Minibinder substitutions against a Paenibacillus M67 family metallopeptidase

A tyrosine stands out from one helix of the target, an M67 family metallopeptidase from Paenibacillus, among nonpolar side chains bordered by charged ones. A 65-residue helical minibinder lies across it. All structures and binding effects here are computed, and however plausible, none has been measured.

Target sequence: MIRIDRSVWEQMIGHCRLALPREACGALFGPKGDSGTPAVTFLSPIANRAKSPETEFAFDAKDWIYSLYEAERSNRQLLGIFHSHPMTSGTPSALDMAGASHNRLGYWIVSFARPEQPIVRVYRLEEAIGGSREFTPIPYSVI

Starting binder: MLSIEERIEAVLEIAERFLNSDDDDFRFTKEEIRRIKQVKEKYSEDDGDDTIIIMVDVLIFNARR

The binder's first helix meets that tyrosine, Y69, and its third covers target W64, I65 and L68. Substitutions are always in the binder, and each step starts from the best design so far, the parent.

Step 1 is E16->Q. The glutamate packs against target Y69 and hydrogen-bonds to it. Set against the parent, the variant is indistinguishable in predicted binding, and the parent stays. Glutamine keeps both interactions, so the charge seems dispensable.

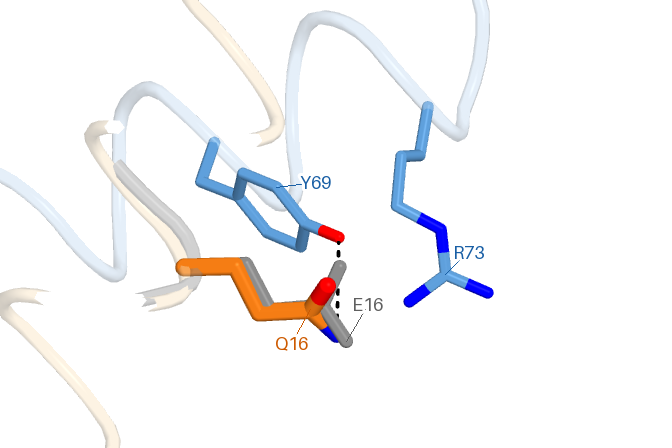
E16->Q near target Y69 and R73, with the old side chain gray, the new one orange and target residues blue. Throughout, dashed lines are the polar contacts of just the one model drawn; a bond that most other predictions lack is treated as absent in the text.

Step 2 is L19->W + I52->N. L19 lies against target K62, I65, Y66 and Y69, and I52 against E72. The pair sharply reduces predicted binding. N52 hydrogen-bonds to E72, but W19 keeps only the two tyrosines, perhaps because its rigid ring cannot fit where leucine does.

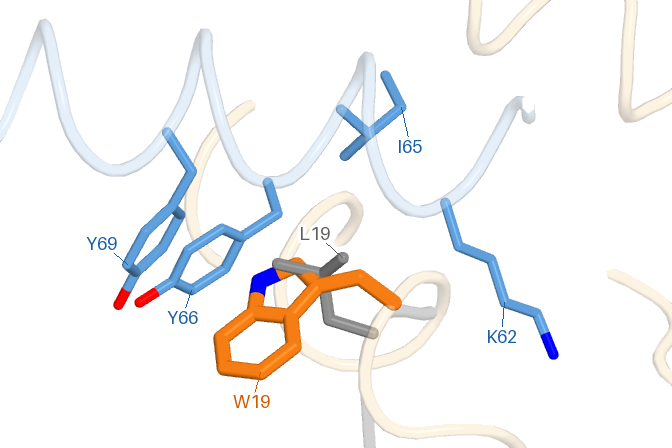
L19->W beside target K62, I65, Y66 and Y69.

Step 3 is N62->M, where the asparagine only grazes target A61. Following this substitution, the binder is expected to bind more tightly, and it becomes the parent. Methionine packs against A61, and its flexible, nonpolar chain probably covers the alanine's methyl group better than a short amide can.

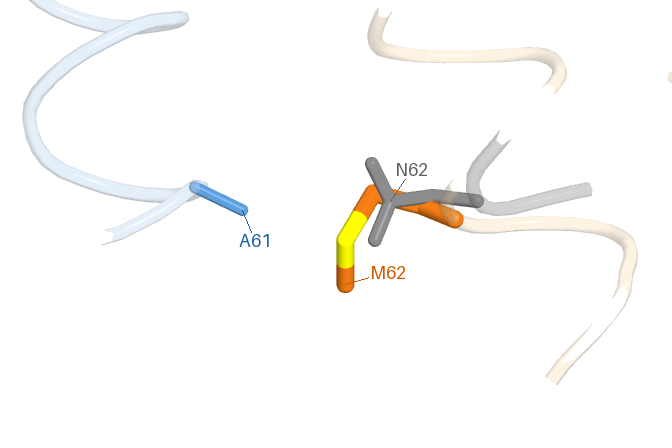
N62->M beside target A61.

Step 4 is E16->L + I52->H, replacing the hydrogen-bonding partner of target Y69 and a residue resting on E72. Modelled binding is inferior to the parent's. L16 still lies on Y69 but cannot hydrogen-bond, and H52 hardly reaches E72. Either loss could be responsible.

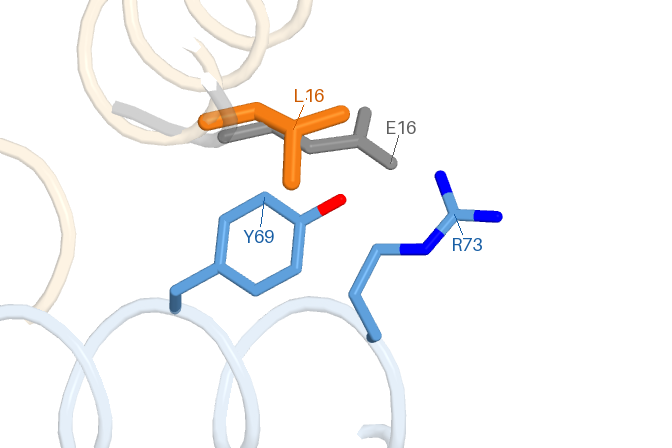
E16->L near target Y69 and R73.

Step 5 is L19->R + D49->Y. L19 contacts target I65, Y66 and Y69, while D49 forms a salt bridge with K32 but sits near the like-charged E72. The predicted effect is to reduce binding. R19 gives up I65 and Y49 finds no lasting partner. These losses apparently outweigh new contacts from binder S21 to target K62 and binder I54 to target L68.

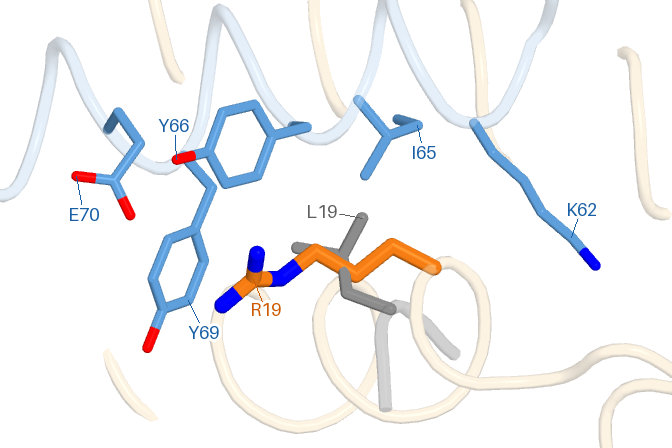
L19->R among target K62, I65, Y66, Y69 and E70.

Step 6 is E45->H + D49->N. E45 brushes target R104, and D49 lies between K32 and E72. The variant should bind about as tightly as the parent and is not kept. H45 has no stable contact, N49 only skims both neighbours, and binder I54 gains target L68. Losing an attraction and a repulsion together may roughly cancel.

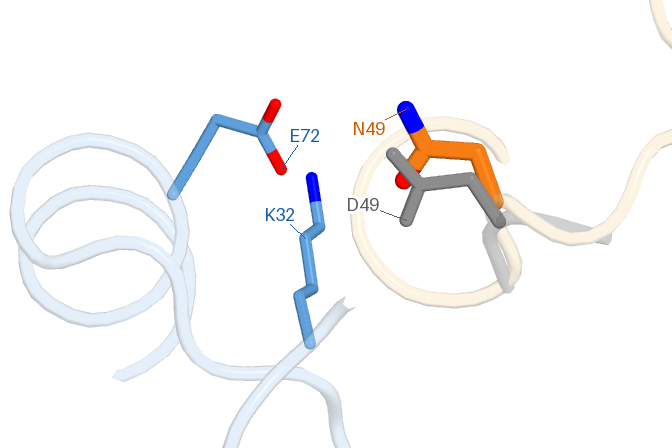
D49->N near target K32 and E72.

Step 7 is L19->A + D57->R. L19 sits on target I65, Y66 and Y69, and D57 has marginal contact with H102. Predicted binding is far inferior, with no reliable placement of the binder. Alanine would leave much of the leucine's space empty, though the arginine may also contribute.

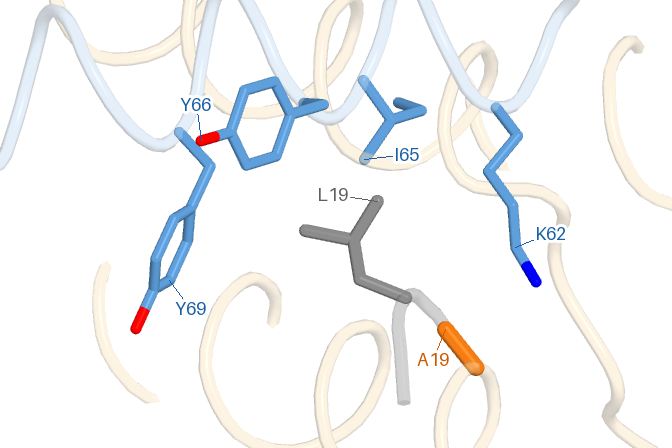
L19->A laid onto the parent's pose, with target K62, I65, Y66 and Y69.

Step 8 is I52->K + M62->D, at residues packed against target E72 and A61 respectively. Computed binding drops steeply. K52 still touches E72 but approaches the positive K32, and D62 nearly leaves A61. Binder D46 gains a salt bridge to target R104, T51 shifts from target L68 to L78, and M55 loses target Y69. Both new charges plausibly disturb the packing.

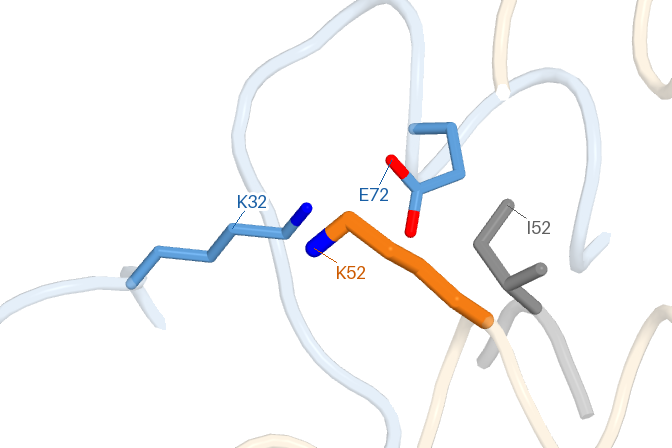
I52->K near target K32 and E72.

Step 9 is D50->L + T51->I. D50 packs and forms a salt bridge with target R104, while T51 touches L68 and hydrogen-bonds to the L78 backbone. This binder is predicted to bind more tightly and becomes the parent. L50 lies against target H102, R104 and L105, and I51 against L68, A71, E72 and Q77. Binder I54 and M55 also gain target L68 and I65 respectively. Broader nonpolar burial seems to repay the lost polar bonds, though neither substitution can be credited alone.

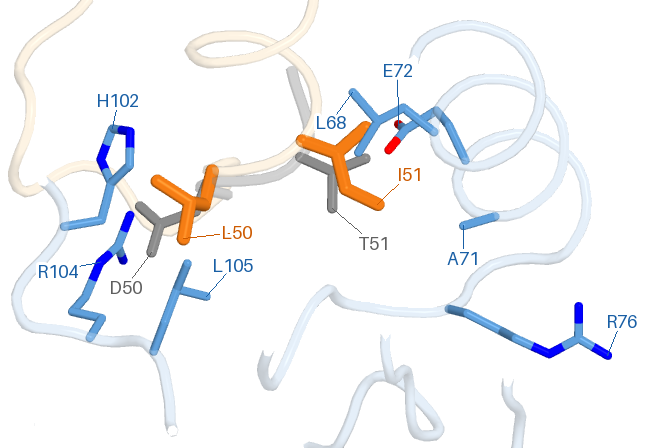
D50->L + T51->I among target L68, A71, E72, R76, H102, R104 and L105.

Step 10 is E45->W, at a glutamate on the fringe of target R104. Predicted binding is comparable to the parent's, and the parent stays. The tryptophan makes no persistent contact, and binder M55 loses target I65. Bulk probably adds little this far out.

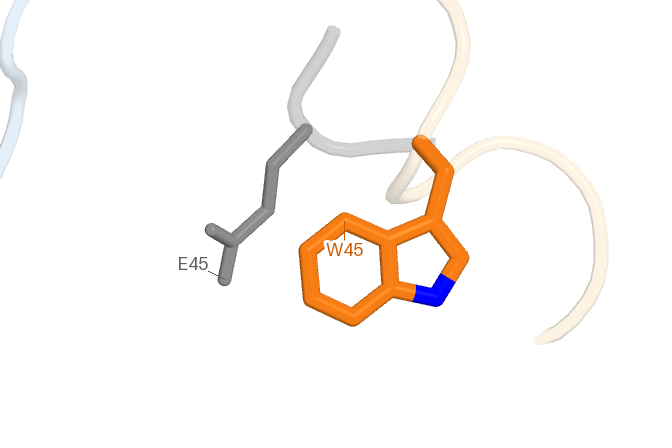
E45->W, with no target residue close enough to draw.

Step 11 is L50->Y + I52->R. L50 covers target H102, R104 and L105, and I52 rests on E72. The pair greatly reduces predicted binding and leaves the pose uncertain. Tyrosine may be too large, or arginine may be repelled by target K32, but there are no dependable contacts to decide between them.

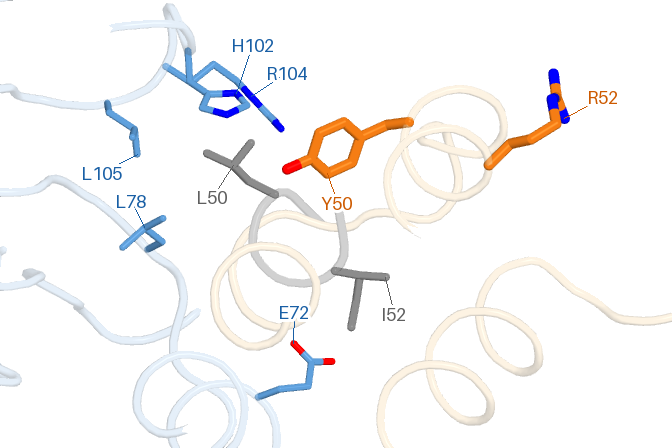
L50->Y + I52->R laid onto the parent's pose, with target E72, L78, H102, R104 and L105.

Step 12 is I52->V + I54->V. I52 touches target E72, and I54 touches W64, L68 and H102. The variant is expected to bind about as well as the parent and is set aside. V52 draws back from E72, while V54 keeps its partners and adds L78. Binder I51 gains target F29 and L78, and M55 loses I65. The helix seems able to settle around slightly smaller nonpolar residues.

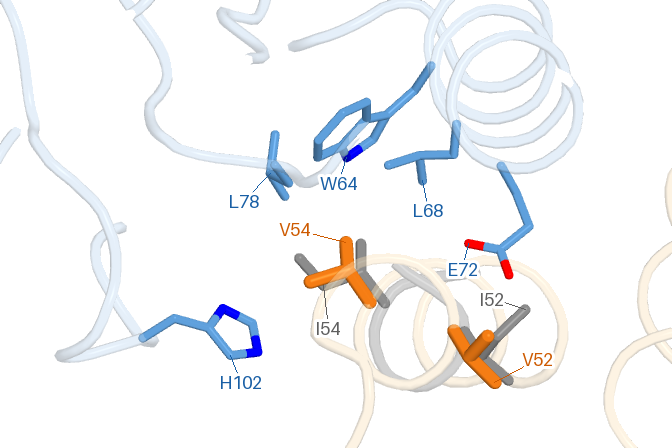
I52->V + I54->V with target W64, L68, E72, L78 and H102.

Step 13 is E16->Y + I54->R. E16 hydrogen-bonds to target Y69, and I54 lies on W64, L68 and H102. Against the parent, modelled binding is weaker. R54 keeps that packing and adds hydrogen bonds to target S101 and H102, and binder I51 gains F29. However, Y16 loses the bond to Y69, and binder E9 loses its salt bridge to target R73. Those losses, or the cost of burying a charge, may dominate.

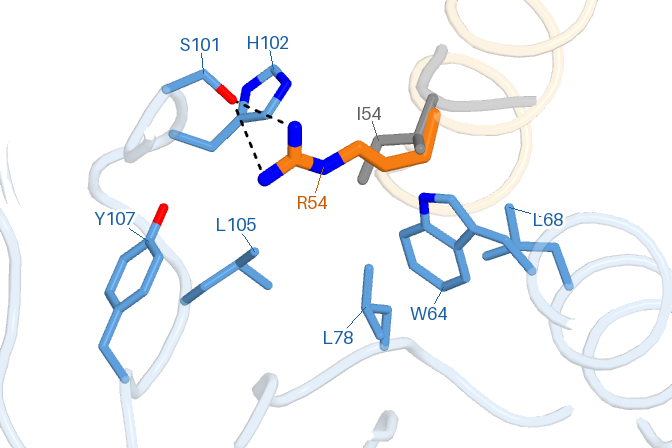
I54->R among target W64, L68, L78, S101, H102, L105 and Y107.

Step 14 is D47->G + D49->N. D47 grazes target R104, and D49 now has only its unfavorable proximity to E72. The predicted effect is to improve binding, and this becomes the parent. G47 has no lasting contact, while N49 hydrogen-bonds to E72. D49->N made no clear difference in step 6, but here there is no K32 salt bridge to sacrifice, which may explain the gain. Glycine could also help the loop adjust.

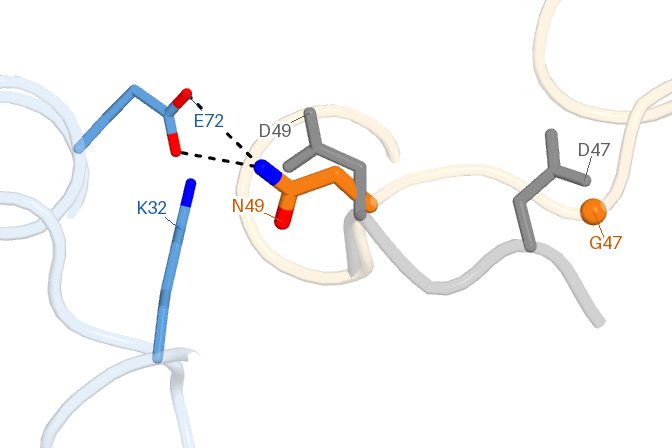
D47->G + D49->N near target K32 and E72.

Step 15 is L19->P + I54->K. L19 contacts target K62, I65, Y66 and Y69, and I54 contacts W64, L68 and H102. The binder is expected to bind much less tightly, and no trustworthy pose emerges. Proline may distort the first helix, and lysine would bring charge into a largely nonpolar patch.

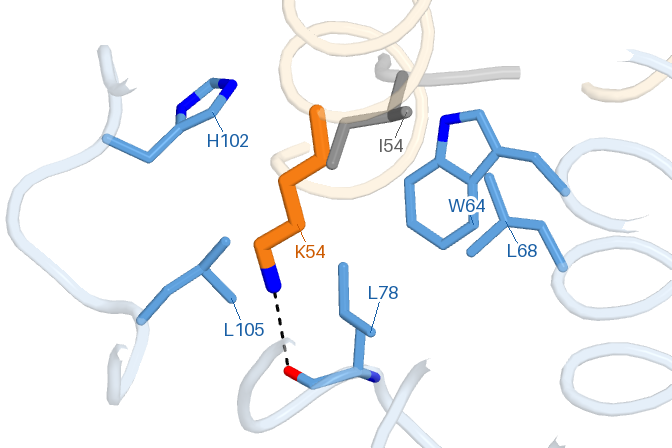
I54->K with target W64, L68, L78, H102 and L105.

Step 16 is S44->E, at a second-helix serine with no consistent target contact. Predicted binding is indistinguishable from that of the parent, which stays. The glutamate also finds no partner, presumably being too distant.

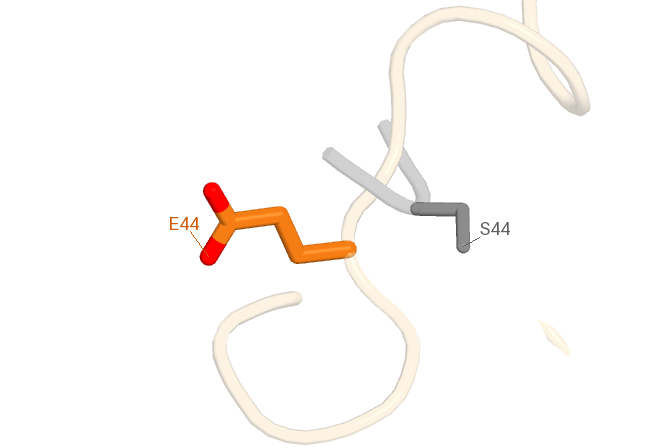
S44->E, with no target residue within drawing range.

Step 17 is L12->G + I51->Y. L12 packs against target Y69, E72 and R73, and I51 against F29, L68, A71, E72 and Q77. Computed binding falls sharply, and the binder's position becomes doubtful. Glycine removes a side chain and tends to loosen helices, while tyrosine may overfill the space around position 51.

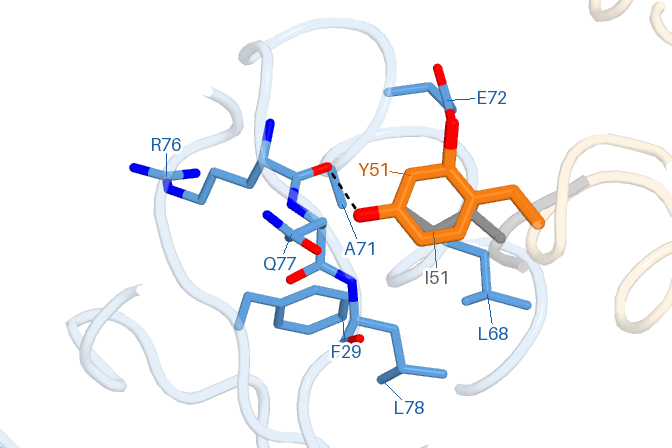
I51->Y among target F29, L68, A71, E72, R76, Q77 and L78.

Step 18 is S21->T + I60->L. S21 hydrogen-bonds through its backbone to target K62, and I60 has no regular partner. The variant should bind about as tightly as the parent and is not adopted. L60 stays clear of the target, and T21 keeps the bond, as expected of a backbone interaction.

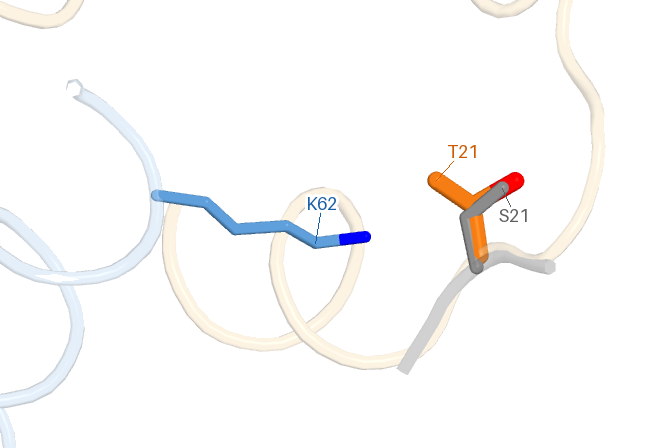
S21->T beside target K62.

Step 19 is S21->T + D23->T, pairing the backbone partner of target K62 with a loop residue that has no steady contact. Predicted binding is about equal to the parent's, so the parent stays. T21 keeps its bond and T23 just brushes K62. Binder F18 gains target A61 while I51 loses E72, shifts that seem to balance.

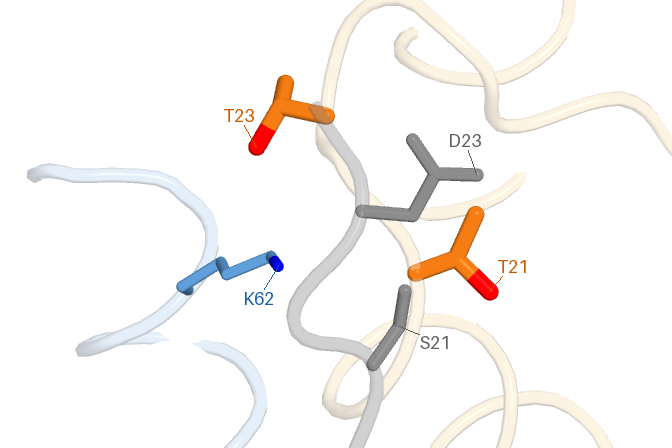
S21->T + D23->T near target K62.

The best design comes from step 14 and carries D47->G + D49->N + D50->L + T51->I + N62->M. Its predicted binding is far better than the starting binder's, and its interface is modelled with confidence.

Final binder: MLSIEERIEAVLEIAERFLNSDDDDFRFTKEEIRRIKQVKEKYSEDGGNLIIIIMVDVLIFMARR

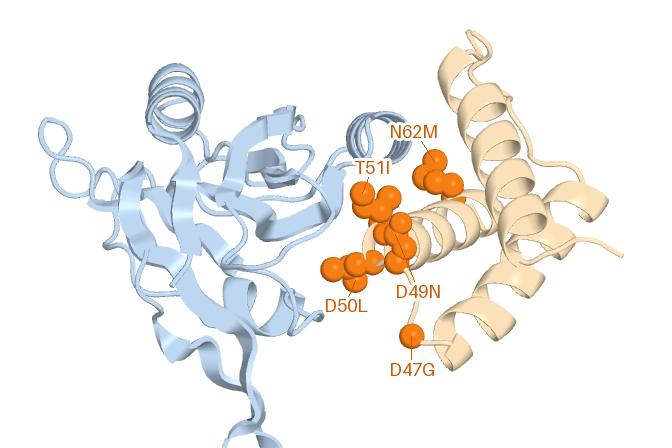
The final complex, with the target pale blue, the binder pale orange and side chains that differ from the start as orange spheres.

Against this target, the predictions favor broad coverage by medium-sized nonpolar side chains. On the binder's first helix, L12 and L19 flank target Y69, with L19 also reaching I65 and Y66. On the third, L50 covers target H102 to L105, I51 and I54 surround L68, M55 spans I65 to Y69, and M62 covers A61. Valines are tolerated together at binder positions 52 and 54.

The favored polar contacts are glutamate or glutamine at binder position 16 for target Y69, and a neutral amide at 49 for E72, alongside glycine at 47. Binder E9 retains its salt bridge to target R73, and positions 44 and 45 offer little. The predictions argue against replacing L19, putting charge at 52, 54 or 62, or putting tyrosine at 50 or 51, although all these warnings come from paired substitutions and leave individual costs uncertain.